The target is barstar, the inhibitor of the ribonuclease barnase, from Cyanophyceae: MNNILATLQGDREPGIYTITGDLALDELIAACEERHFKLFVIEGDRIASKSDFLRESSQVMNFPDYFGANWDGFEECLTDLEWLPANGYVVLYLHPEHFATAQPDDWAVLISILRSAVEQWKDTESPLFVFLQPHPSSSIEFEKL

The starting binder is an antibody Fv: VH: QVQLQHSGGGLEQPGGSLRISCAASGFTVSDYEISWVRQAPGKGLQWVSTILGRKDGAHYADSVRGRFTVSRDTSKNMVYLQMNSLRVEDTALYYCVKHENNFQFWGQGTLVTVSS VL: DIQMTQSPATLSVSPGETVTLSCRASQSVGIYLAWYRHKAGQAPMILVSGGSVLYSGAPARFSGSGYGTEFTLTITSLQSEDFAVYYCLQQMGGKLTFGQGTKVEVK

Backbone model:
């Protein structure tokens, strides 16, 4: 948990990270409130497909009515977020292994979009952080916190 | 200090119009979502409308869509609710509400009464 | 549209008691739930954000729990200012939906 808070404070650059320690969700919520960061919590237990992911993420991120529910639309909305202005954005994706295992090709597309979005937000005053919390036995690996 | 000061409430007749206002201090209104929420006498809280941050855009409850318009004036740091075609059921205490990430900051409210 | 249902509608209790209020969402709202105390003549006061996070400055006797569709607010050792109406509020998807409120009144 302390590594996540330190990352939000600027000790690490924006990126995609794997959470390996205990997650105190209430501490993360409070830290985001303090910093005026938007926190998007994606509950992966209900996500095993591209259509599940697009439906859940569009609700959580309050995507506009013009959202086309496809990968191009998701990327456009994720790199826009003008309807949710903030000092930064945090995606917490819990149990991502269900999607990654069920549809690995679409999972790879999602990861490509998330990497691109993280880089695009670096050119702005509002960074994007992505934290994945897979089951400990999962093969999902990004820089560990 | 974040403050939200209301003005413009009063008595109107059904079919009339009224504009209520919310003056913000301690933050810039265009950086945040701002909502109007109302409470009719003896009723619970009801969401009315939200104006989006940085971008012109708004959401409305079905009961007010087409009759109410939310807007802002960034030079005066004000948010407005223009209420047209008023109905008796629009009688309520109206709050403006600043959105934070996971909670809302409330003003004290202004009373709108619609009666013949 | 998400419906928020609070129970009980009214609760009659004495000062110093501990009470638990419930809020149920018709579909998951994740963490996007807040609890407010509303006393007549005052603006609603935020107590709990994110379903479970005590808001800075809210009295420590309040605690929230829950995630998704089921949420509770617990008030230990009720004080005189706690006799009020309590609302749960969801903010998933950019719209605010309130429960109908729970009135906590003195026995």

Binder residues carry H: or L: for the heavy or light chain, target residues have no prefix, and numbering is sequential along each chain. The starting site takes in a helix bearing L25, I29 and E33, a strand around L39 and V41, helical Q59 and V60, and acidic D80 and E82. All structures and outcomes here are computed, and none has been tested experimentally. Each round modifies the incumbent, the best design so far.

## Round 1: H:E100F + L:V53I

H:E100 grazes H36 and K38, while L:V53 rests against D26 and I29. The prediction is essentially unchanged, and the starting design stays. The phenylalanine covers H36, F37 and K38, but the isoleucine keeps only D26, and lost hydrogen bonds to E33 may offset the added packing.

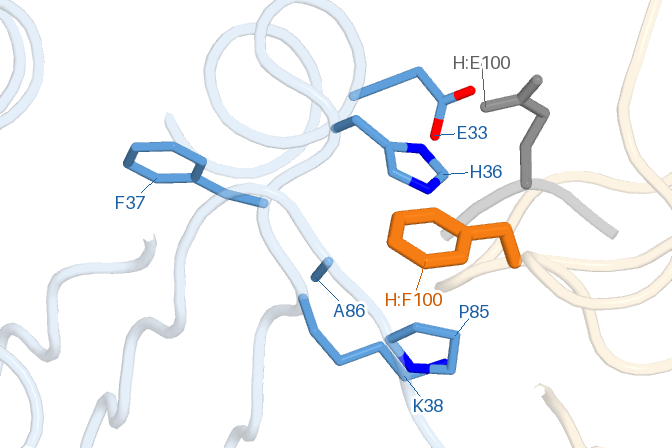
H:E100F beside H36, F37 and K38, with the old side chain gray, the new one orange and target residues blue. These views use one predicted model apiece and draw its polar contacts as dashes; the description keeps to bonds found in a majority of the models.

## Round 2: H:Y32N + H:G57I + H:N102L

H:Y32 and H:G57 make no lasting contact; H:N102 touches I29 and hydrogen-bonds to E33. The variant comes out far ahead in the prediction and becomes the incumbent. H:I57, in CDR-H2, reaches P64 and W83, H:L102 retains I29, and H:N32 remains disengaged. Covering those nonpolar rings plausibly helps, although no substitution is tested alone.

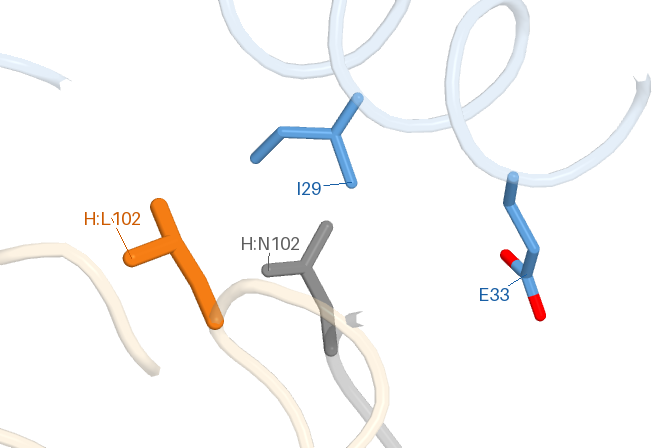
H:N102L with I29 and E33.

## Round 3: H:D31E + L:G93L

H:D31 skims P85, and L:G93 in CDR-L3 hydrogen-bonds to Q59, backbone to backbone. The calculation disfavors the pair. The glutamate now lies against P85, while the leucine exchanges the bond to Q59 for packing. Glycine may permit a backbone geometry that leucine cannot easily adopt.

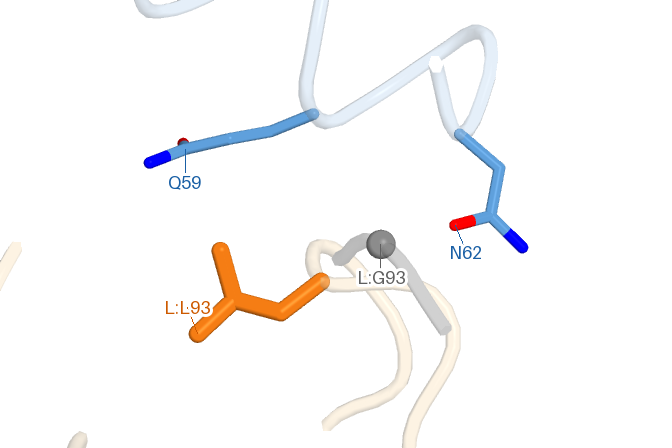
L:G93L with Q59 and N62.

## Round 4: H:N101G + L:M92Q

H:N101 hydrogen-bonds to the backbone of F37 and L39, and L:M92 leans on Q59. The result is expected to be a much weaker binder. Both replacements only brush the target, so either loss of contact could be responsible.

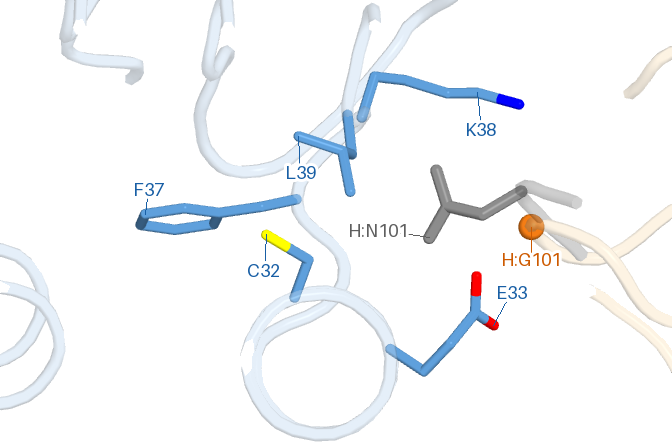
H:N101G near E33, F37, K38 and L39.

## Round 5: H:R54K + L:G94N

H:R54 touches P85 and shares a backbone hydrogen bond with E82; the backbone of L:G94 bonds to N62. This pair is favored by the calculation and carried forward. The lysine keeps a backbone bond to E82. The asparagine lies against N62 and hydrogen-bonds to it and to the F63 backbone, suggesting that an amide, both donor and acceptor, suits this loop.

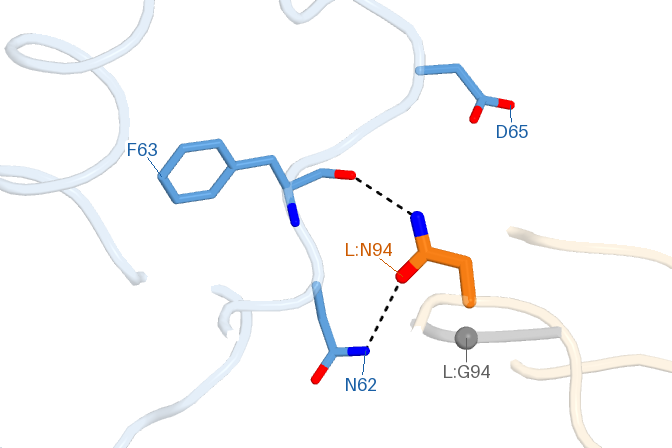
L:G94N with N62, F63 and D65.

## Round 6: H:G53N + H:L102F + L:G94S

Here light-chain position 94, originally glycine, changes from the incumbent's asparagine to serine (L:N94S). That asparagine engages N62 and F63, H:G53 grazes E82 and W83, and H:L102 contacts E33. The variant falls far behind in the prediction. The binder shifts, with H:F102 on I29, H:N53 skimming L84 to A86, and L:S94 scarcely reaching N62. Serine may be too short, or the larger residues may displace the loops.

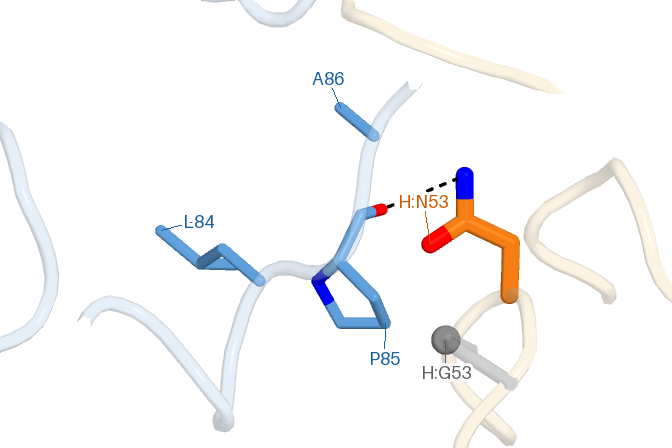
H:G53N near L84, P85 and A86, with the old binder superimposed on the new pose.

## Round 7: H:L102F + L:I31E

H:L102 sits against E33, and L:I31 in CDR-L1 nestles among L25, I29, L39 and V41. Much weaker binding is expected. No reliable pose emerges to explain why, but burying a carboxylate in that hydrophobic patch would probably be costly.

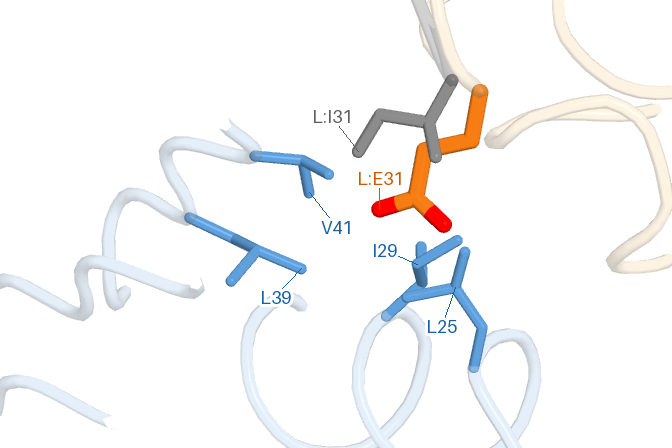
L:I31E among L25, I29, L39 and V41, with the variant superimposed on the earlier pose.

## Round 8: H:N101V + H:L102S

Both original CDR-H3 residues touch E33 and hydrogen-bond to it, the leucine through its backbone. The calculation finds little difference, and the incumbent stays. Valine still touches E33, serine disengages, and L:S49 picks up a bond to E33, which may compensate.

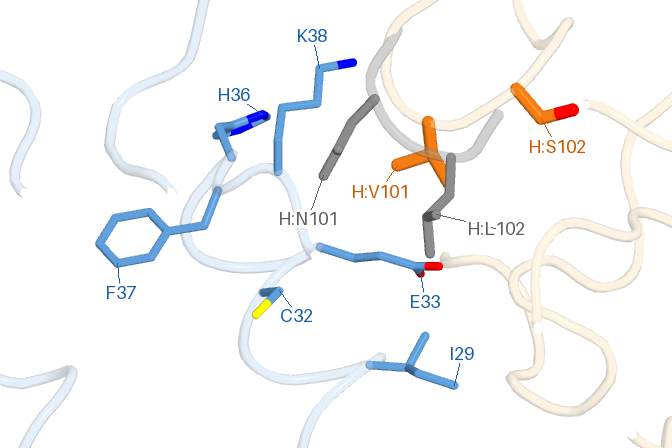
H:N101V + H:L102S near I29, E33, H36 and K38.

## Round 9: H:I57Y + L:Y32V

H:I57 covers P64 and W83. L:Y32 hydrogen-bonds to the backbone of L39 and V41 and rests on V60. The calculation strongly disfavors the change. H:Y57 preserves the packing and adds a bond to E82, whereas L:V32 loses steady contact, making release of the strand the likelier cause.

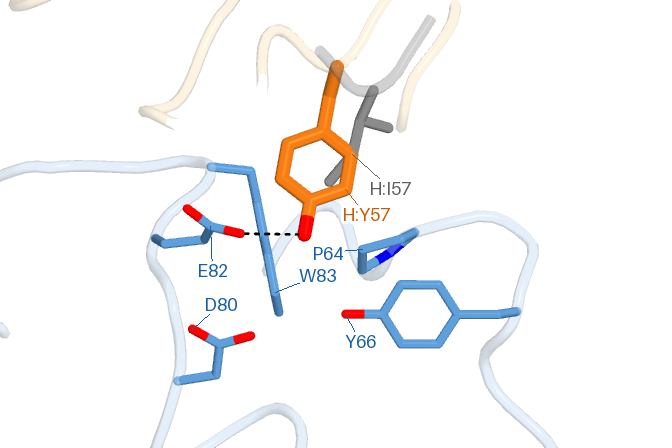
H:I57Y with P64, E82 and W83.

## Round 10: H:D31Y + L:G93L

H:D31 lies at the fringe by P85, while the L:G93 backbone bonds to Q59 and N62. This variant comes out far behind in the prediction. It cannot be placed with confidence. The recurrence of L:G93L from round 3 casts suspicion on the leucine, without clearing the tyrosine.

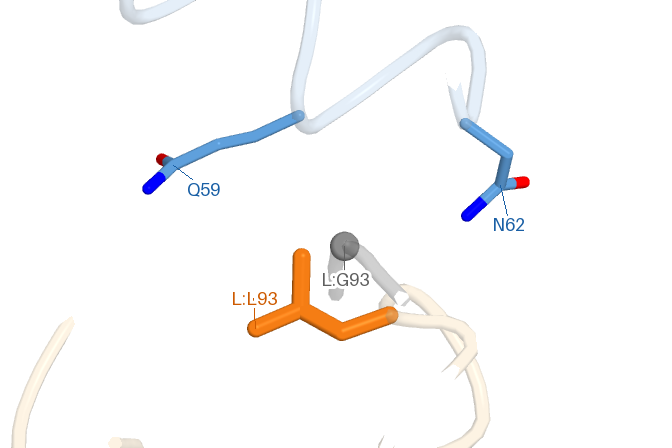
L:G93L near Q59 and N62, with the variant superimposed on the earlier pose.

## Round 11: H:N101G + H:L102N

H:N101 and H:L102 both engage E33 in the incumbent. The prediction is about level, so neither substitution is kept. The new residues make only glancing contact, and L:S49 again bonds to E33. Tolerance of H:N101G here points toward L:M92Q as the problem in round 4, though the backgrounds differ.

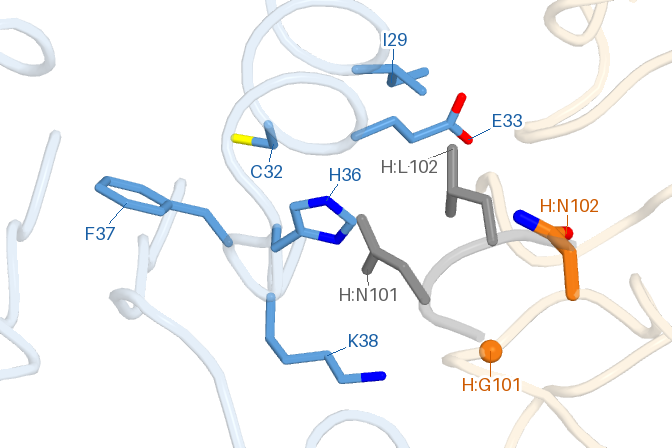
H:N101G + H:L102N near I29, E33 and K38.

## Round 12: H:G53N + H:F103Y + L:I31D

H:G53 brushes E82 and W83, H:F103 lies on E33, and L:I31 occupies the hydrophobic patch. A far weaker binder is expected. The pose is uncertain, but as in round 7, an acid facing nonpolar side chains is a plausible cause.

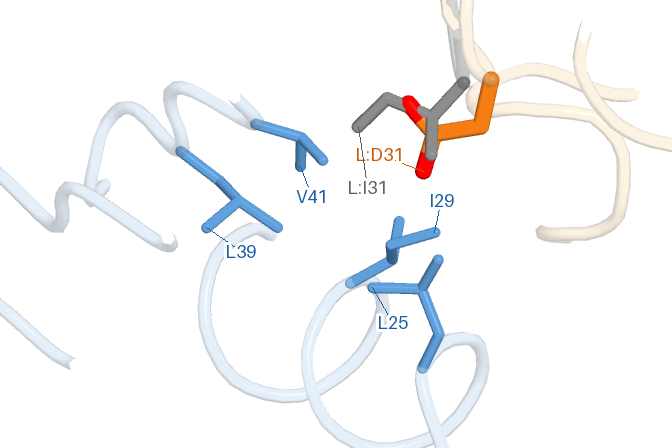
L:I31D among L25, I29, L39 and V41, with the variant superimposed on the earlier pose.

## Round 13: H:L102F + L:S52N + L:G93E

H:L102 contacts E33, L:S52 skims D26, and L:G93 bonds to Q59 and N62. The set is heavily disfavored by the calculation. Each replacement hardly meets the target, and the backbone bonds of L:G93 are gone. Losing this glycine may again matter, although H:L102F also recurs in disfavored variants.

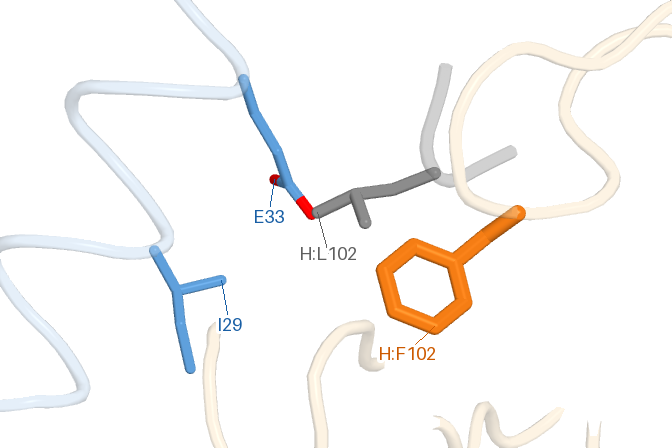
H:L102F with I29 and E33.

## Round 14: H:L102N + L:G30T

H:L102 rests on E33, and L:G30 in CDR-L1 just reaches E43. The pair comes out ahead in the prediction and becomes the incumbent. The restored asparagine hydrogen-bonds to E33, threonine settles against V41, and H:E33 gains a salt bridge to K38. The threonine may extend the nonpolar contact along the strand, but its share is not isolated.

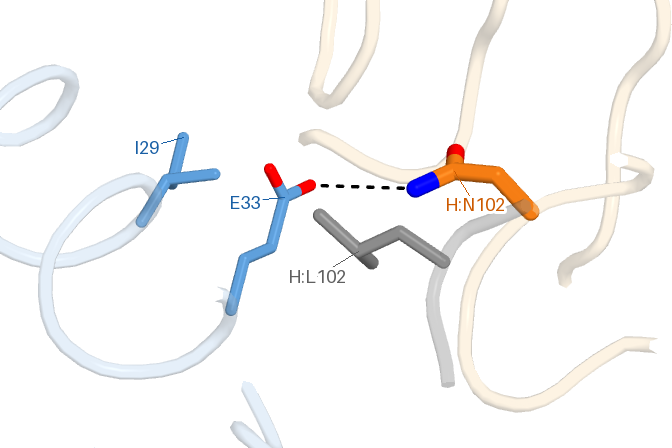
H:L102N with I29 and E33.

## Round 15: H:L52R + H:N102T + L:Y32W

H:L52 touches W83, H:N102 bonds to E33, and L:Y32 holds the backbone of L39 and V41. The prediction puts this variant far behind. Arginine contacts N62 and W83, threonine disengages, and tryptophan lies on L39 without the tyrosine's hydrogen bonds. An aromatic ring alone seems insufficient there, though the other substitutions may contribute.

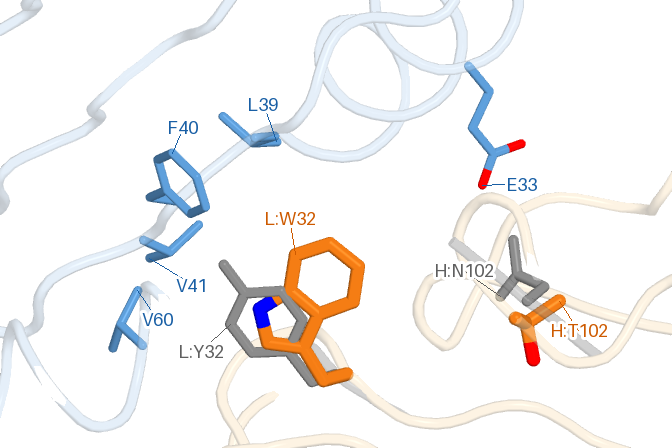
L:Y32W + H:N102T with E33, L39, V41 and V60.

## Round 16: H:D31W + H:G53Y + L:Y32D

H:D31 grazes P85, H:G53 shares a backbone hydrogen bond with W83, and L:Y32 bonds to the strand. Binding is expected to be much weaker. No dependable pose results; aspartate may be too short to replace tyrosine, and the new rings may crowd the loop around W83.

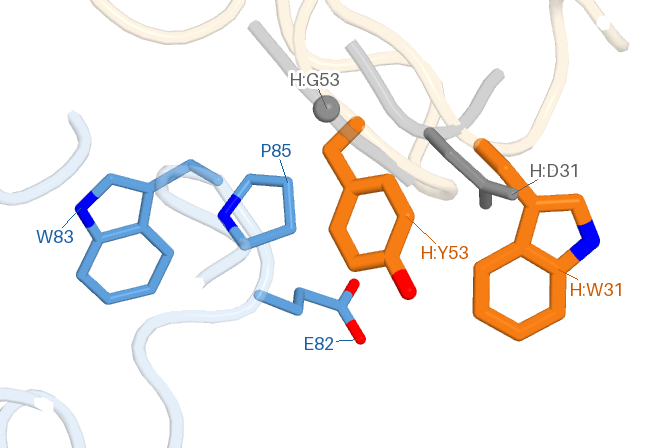
H:G53Y + H:D31W near E82, W83 and P85, with the variant superimposed on the earlier pose.

## The final design

The best design is that of round 14, which carries H:Y32N + H:R54K + H:G57I + L:G30T + L:G94N. It has a confidently modelled interface and is expected to be a much stronger binder than the start.

Its sequence is: VH: QVQLQHSGGGLEQPGGSLRISCAASGFTVSDNEISWVRQAPGKGLQWVSTILGKKDIAHYADSVRGRFTVSRDTSKNMVYLQMNSLRVEDTALYYCVKHENNFQFWGQGTLVTVSS VL: DIQMTQSPATLSVSPGETVTLSCRASQSVTIYLAWYRHKAGQAPMILVSGGSVLYSGAPARFSGSGYGTEFTLTITSLQSEDFAVYYCLQQMGNKLTFGQGTKVEVK

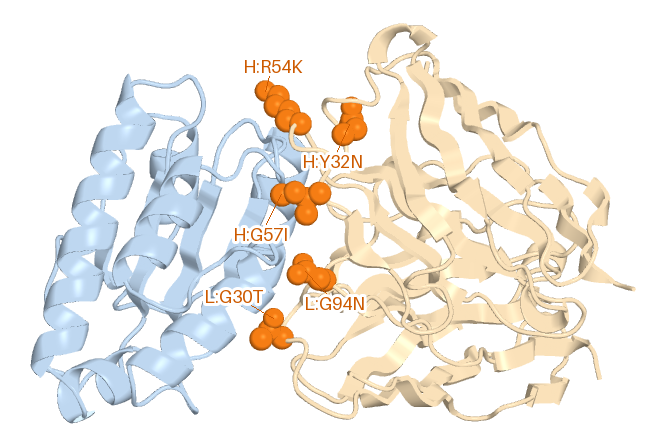
The final complex, with the target pale blue, the binder pale orange and side chains that differ from the start as orange spheres.

## What this barstar asks of a binder

Because substitutions always come in groups, preferences at single positions are inferences. The predictions favor a CDR-L1 that matches both the side chains and the backbone of the target strand: hydrophobic L:I31 against L25, I29, L39 and V41, L:Y32 hydrogen-bonding to the backbone of L39 and V41, and compact L:T30 on V41. In CDR-L3 they favor L:M92 against Q59, glycine at L:93 and an amide at L:94 facing N62.

In the heavy chain, the favored design places aliphatic H:L52 and H:I57 on W83 and keeps H:G53 close to its backbone. Salt bridges join H:E33 to K38 and H:K55 to D80. H:101 and H:102 are more permissive, perhaps because E33 can bond to L:S49 instead.

The predictions argue against acids at L:31, replacing L:Y32, adding side chains at L:93 or H:53, and phenylalanine at H:102. Extra packing is not reliably favored when it comes at the price of existing hydrogen bonds.